# Side-chain replacements in a minibinder against a DUF4314 protein

The target was a DUF4314 domain-containing protein from Oscillospiraceae.

Target sequence: MNRMPSKEQVEYIRERYPAGTRVILHAMGDPQAPPPGTGGTVVYVDDAGQIGVRWDSGSSLALIPGVDSFSRESAQEKNKLRRPQGAER

Starting binder sequence: QEPDLAEVFIKLFKEIMKSNFSEKAIKKAVKKMKKEFPFLKNVPDKALEEAFRFAVEKAKKKGGKLSELEFEKLANLFRKMVRPYYAYQ

All structures, and the effect of every replacement, were predicted by computer rather than measured.

## Variant 1: positions 5, 23 and 79

Replacing L with I at position 5, E with K at position 23 and R with A at position 79 gave a variant that ranked far below the starting design, the initial template. In the template, R79 on helix 4 formed a salt bridge with target D30 and lay against target L61. The binder's L5 backbone hydrogen-bonded to target Q32, while its E23 had no steady partner. The variant could not be placed reliably on the target. Losing the salt bridge was a plausible cause, although no replacement was isolated.

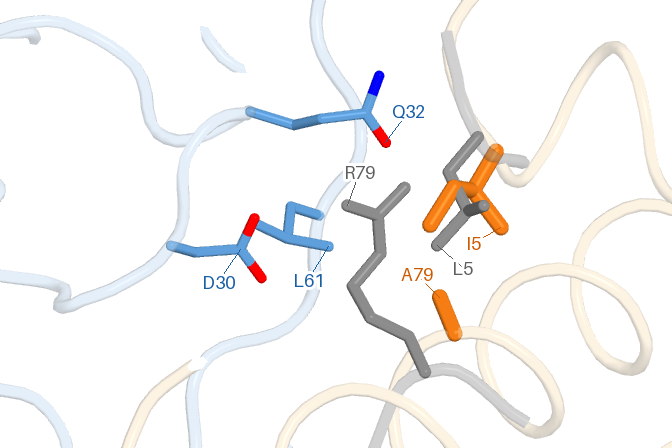
R to A at position 79 and L to I at position 5, with old side chains gray, new ones orange, and target D30, Q32 and L61 blue. Throughout, dashed lines are the polar contacts of just the one model drawn; some don't hold up in repeat predictions, and the text doesn't count them.

## Variant 2: position 39

F to L at position 39 was predicted to be harmful. This binder loop residue had rested against target P31 and Q32, and with leucine the binding arrangement became uncertain. A broad aromatic face probably covered the proline ring better than a smaller, branched side chain could.

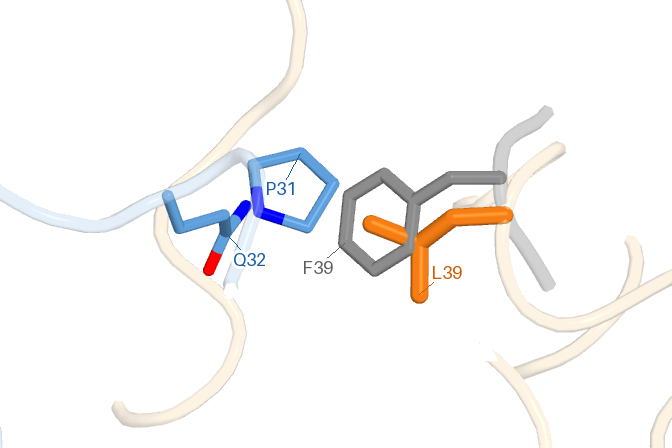
F to L at position 39, beside target P31 and Q32.

## Variant 3: position 73

With K to E at position 73, the binder was predicted to bind far worse. Its K73, on helix 4, had lain against target Y44, and no dependable complex emerged for the variant. Lysine offers an aromatic ring a long hydrocarbon stem and a positive charge, so the shorter, negative glutamate may have been a poor partner.

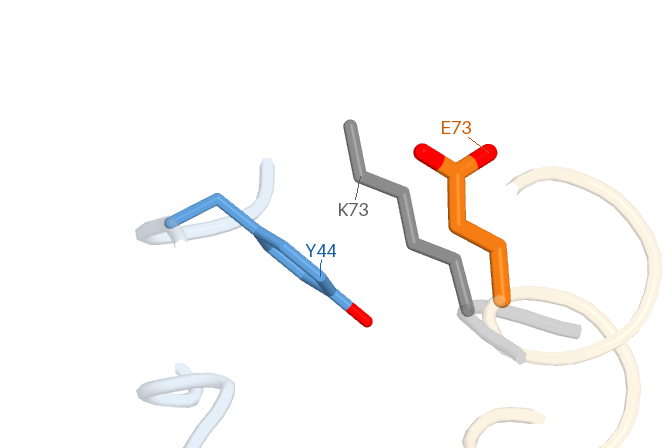
K to E at position 73, beside target Y44.

## Variant 4: position 79

R to Q at position 79 ranked far lower than the template, and left the binder's placement unresolved. Glutamine can donate hydrogen bonds but is shorter and neutral, suggesting that polarity alone could not replace arginine's salt bridge to target D30.

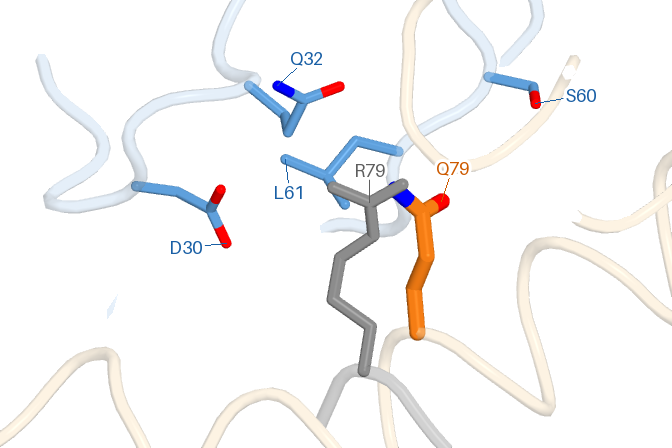
R to Q at position 79, with target D30, Q32, S60 and L61.

## Variant 5: position 79

R to E at position 79 was predicted to be very harmful. The modelled complex was too uncertain to yield new contacts, but in the template's geometry an acid here would face target D30, likely turning attraction into repulsion.

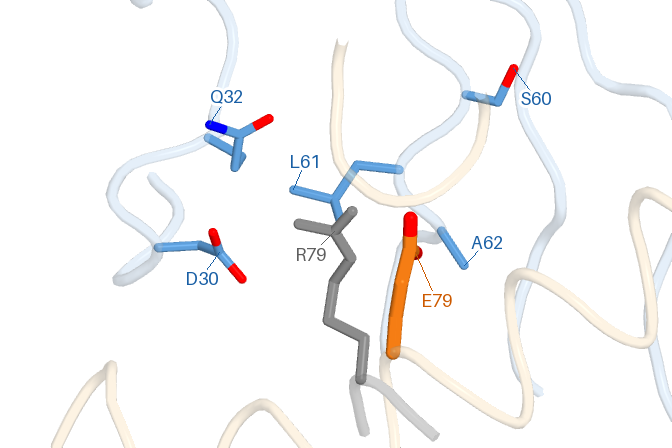
R to E at position 79, with target residues including D30, L61 and A62.

## Variant 6: position 76

The variant carrying N to E at position 76 was predicted to bind worse. From helix 4, binder N76 had hydrogen-bonded to target Y44 and the backbone of target S60 and A62. Glutamate gave no trustworthy arrangement. It is longer and lacks the amide's hydrogen-bond donor, so it probably could not sustain this network.

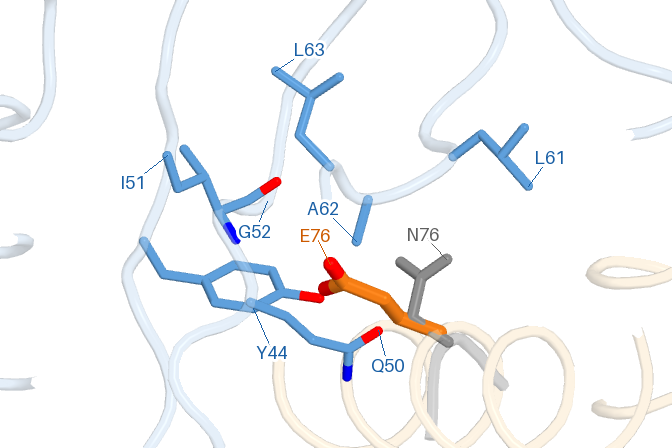
N to E at position 76, overlaid on the template's pose, with target residues including Y44, Q50 and A62.

## Variant 7: position 1

Q to S at position 1 ranked higher, and this variant became the template. Neither residue, at the binder's N-terminal tip, touched the target consistently, so the contacts did not explain the gain.

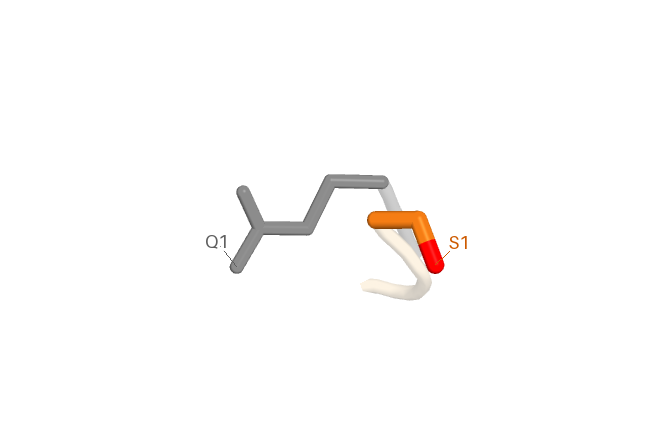
Q to S at position 1, with no target residue near enough to draw.

## Variant 8: position 5

L to V at position 5 was predicted to be harmless but brought no clear gain, and was not kept. This helix 1 position retained its backbone hydrogen bond to target Q32, a bond that needs no particular side chain. Valine also leaned against Q32, and binder R79 gained a hydrogen bond to the backbone of target A62.

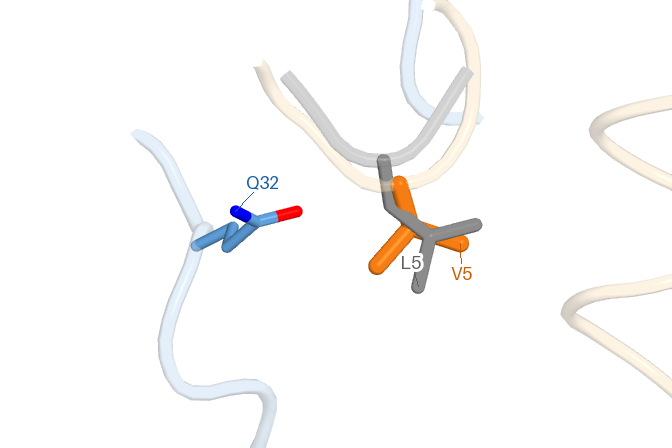
L to V at position 5, beside target Q32.

## Variant 9: positions 72, 73 and 79

Together, E to T at position 72, K to R at position 73 and R to E at position 79 ranked far lower. In the template, binder E72 only grazed target Y44 and S60, while binder K73 and R79 engaged target Y44 and D30, respectively. The variant found no reliable placement. The charge reversal at position 79 had been very harmful alone, so the other two replacements could not be judged.

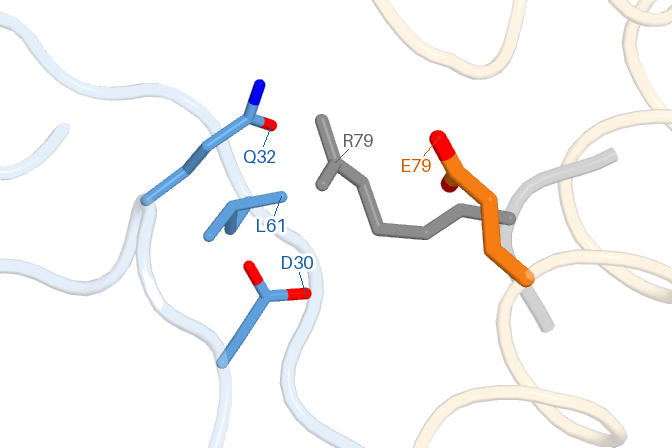
R to E at position 79, with target D30, Q32 and L61.

## Variant 10: positions 37, 79 and 83

A variant with F to L at position 37, R to A at position 79 and R to L at position 83 was predicted to bind far worse. Binder F37, in a loop, had merely brushed target Q32, but both helix 4 arginines had formed salt bridges with target D30, and R83 also with target D68. Leaving this acidic patch without its positive partners may explain why no convincing complex emerged.

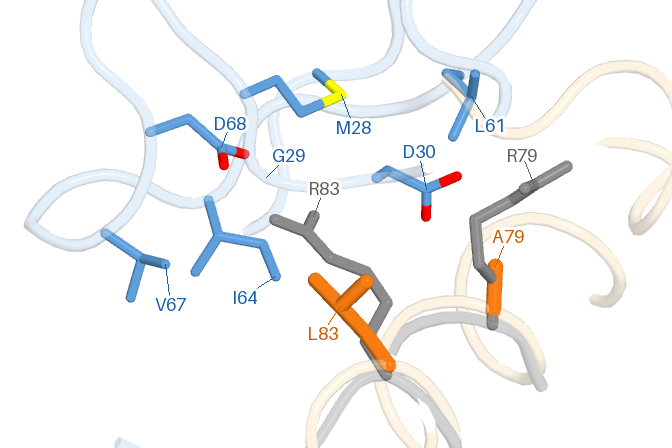
R to L at position 83 and R to A at position 79, overlaid on the template's pose, with target residues including D30 and D68.

## Variant 11: positions 4, 37 and 73

D to Q at position 4, F to T at position 37 and K to L at position 73 were jointly predicted to be very harmful, leaving the binding geometry uncertain. Binder loop residues D4 and F37 had made only marginal contacts around target Q32. Suspicion therefore fell on the loss of lysine beside target Y44, as in variant 3, though the effects were not separated.

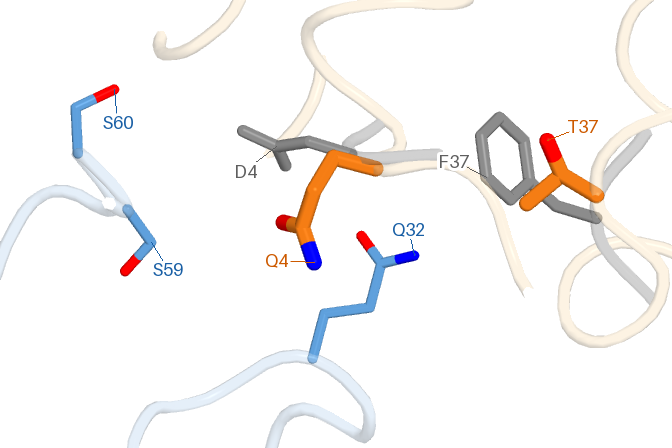
D to Q at position 4 and F to T at position 37, with target Q32, S59 and S60.

## Variant 12: position 76

N to F at position 76 ranked far lower, with no well-defined complex. Phenylalanine could make none of asparagine's side-chain hydrogen bonds to target Y44, S60 and A62, and its ring may have crowded the site. Together with variant 6, this pointed to a preference for a small amide.

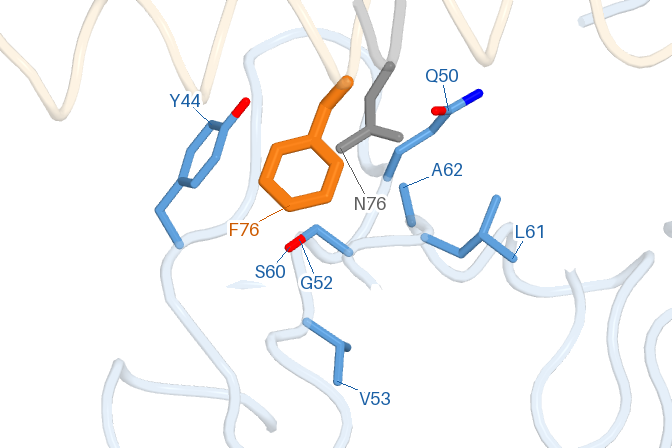
N to F at position 76, with target residues including Y44, S60 and A62.

## Variant 13: positions 3, 79 and 87

After P to T at position 3, R to L at position 79 and A to N at position 87, the binder was predicted to bind far worse and could not be positioned with confidence. Its P3 backbone had hydrogen-bonded to target Q32, and its A87 had just reached target G29. Leucine at position 79 might suit target L61 but could not pair with target D30, a likely though unisolated cause.

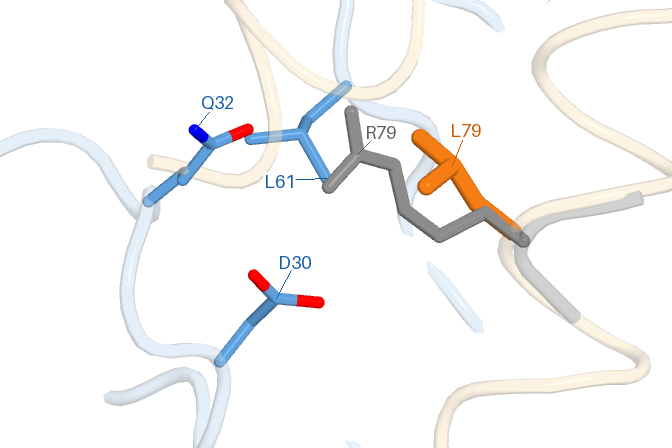
R to L at position 79, overlaid on the template's pose, with target D30, Q32 and L61.

## Variant 14: position 80

K to L at position 80 was predicted to be very helpful, and joined S1 in the template. On helix 4, lysine had hydrogen-bonded to the backbone of target A48 and touched target Q50. Leucine gave up that bond but nestled against target Q50 and I64, while binder R79 gained a hydrogen bond to the backbone of target A62. A hydrophobic side chain probably suited I64 and avoided the cost of partly burying a charge.

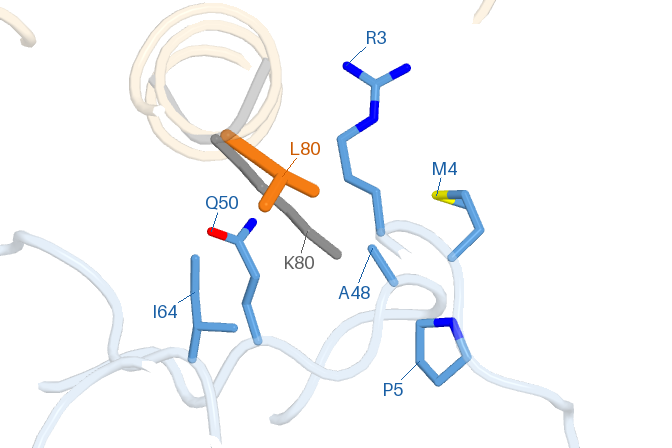
K to L at position 80, with target residues including A48, Q50 and I64.

## Variant 15: position 47

A to V at position 47 ranked about level with the new template and was not adopted. Neither side chain at this helix 3 position made lasting contact with the target, consistent with the neutral result.

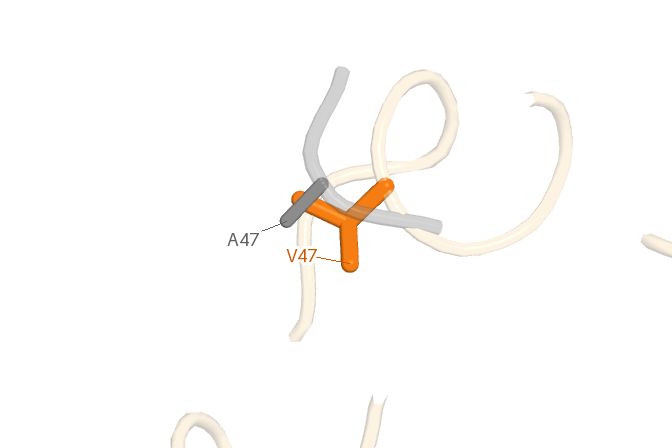
A to V at position 47, with no target residue near enough to draw.

## Variant 16: positions 69, 81 and 83

Combining L to M at position 69, M to Q at position 81 and R to K at position 83 was predicted to be very harmful. Yet the helix 4 contacts changed little. Binder M69 still met target Y44, and binder K83 kept the salt bridge to target D68 and touched target D30, although binder Y86 lost its packing against D30. Position 81 had no steady target contact, so glutamine there might instead have disturbed the binder's own fold. The contacts did not settle the cause.

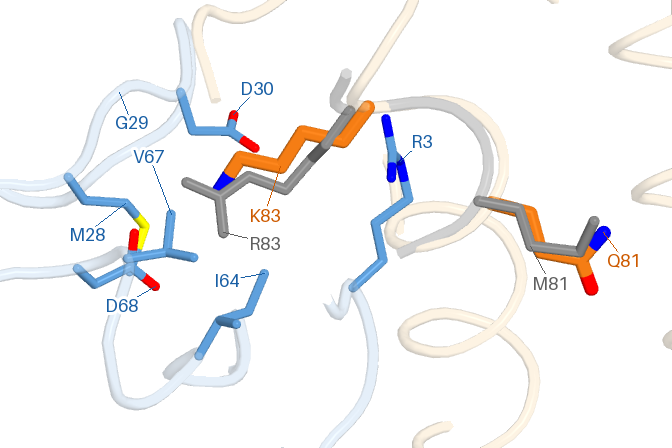
R to K at position 83 and M to Q at position 81, with target residues including D30 and D68.

## Variant 17: positions 5, 37 and 47

With L to F at position 5, F to L at position 37 and A to V at position 47, the binder was predicted to bind better, and all three replacements entered the template. Its F5 kept the backbone hydrogen bond to target Q32, its L37 still only skimmed that residue, and its V47 had no steady partner, so contacts did not explain the gain. Valine had been neutral alone, hinting at the other two replacements or the combination.

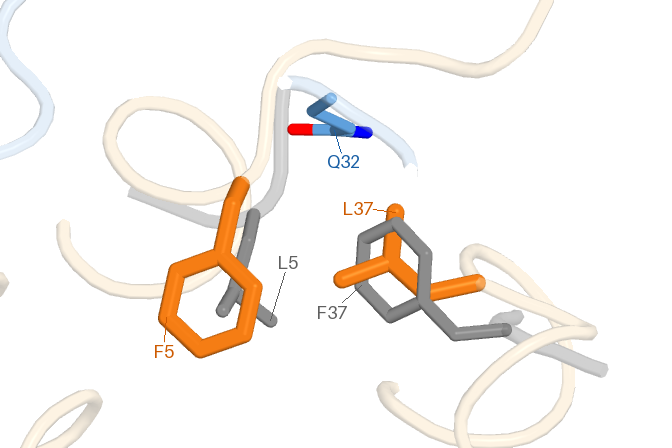
L to F at position 5 and F to L at position 37, beside target Q32.

## Variant 18: position 2

E to D at position 2 left the ranking about the same, and the template stood. Shortening this binder loop side chain preserved its charge and removed only a faint contact with target Q32, which apparently mattered little.

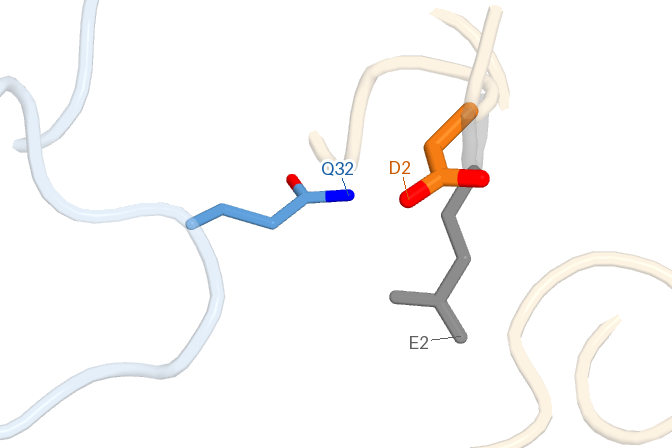
E to D at position 2, with target Q32.

## The final design and the target's preferences

Variant 17 was the best overall, ranking far higher than the start with a confidently predicted interface. It carried S1, F5, L37, V47 and L80.

Final binder sequence: SEPDFAEVFIKLFKEIMKSNFSEKAIKKAVKKMKKELPFLKNVPDKVLEEAFRFAVEKAKKKGGKLSELEFEKLANLFRLMVRPYYAYQ

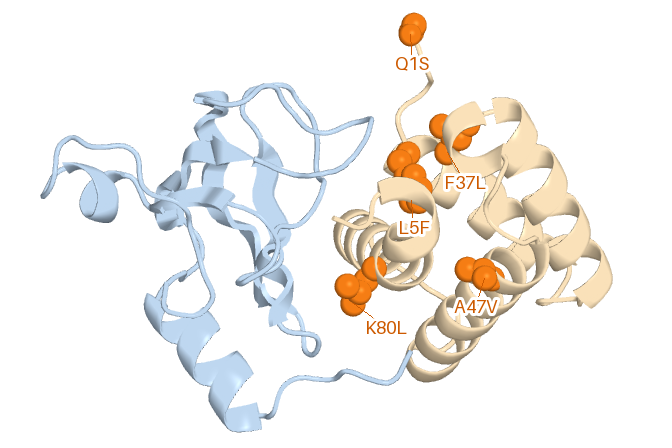
The final complex, with the target pale blue, the binder pale orange and side chains that differ from the start as orange spheres.

The predictions favored an interface carried by binder helix 4: arginine at position 79 against target D30, asparagine at 76 bonding to target Y44, S60 and A62, lysine at 73 along target Y44, and hydrophobic leucine at 80 against target Q50 and I64. The best design also retained R83 and Y86 opposite target D68 and D30, though neither was tested alone. Beyond this helix, the predictions favored an aromatic ring at binder position 39 over target P31, while position 5 bonded through its backbone and accepted several hydrophobic side chains. They disfavored removing the arginine at 79, introducing acids at 73, 76 or 79, placing a bulky ring at 76, and shrinking 39 to leucine.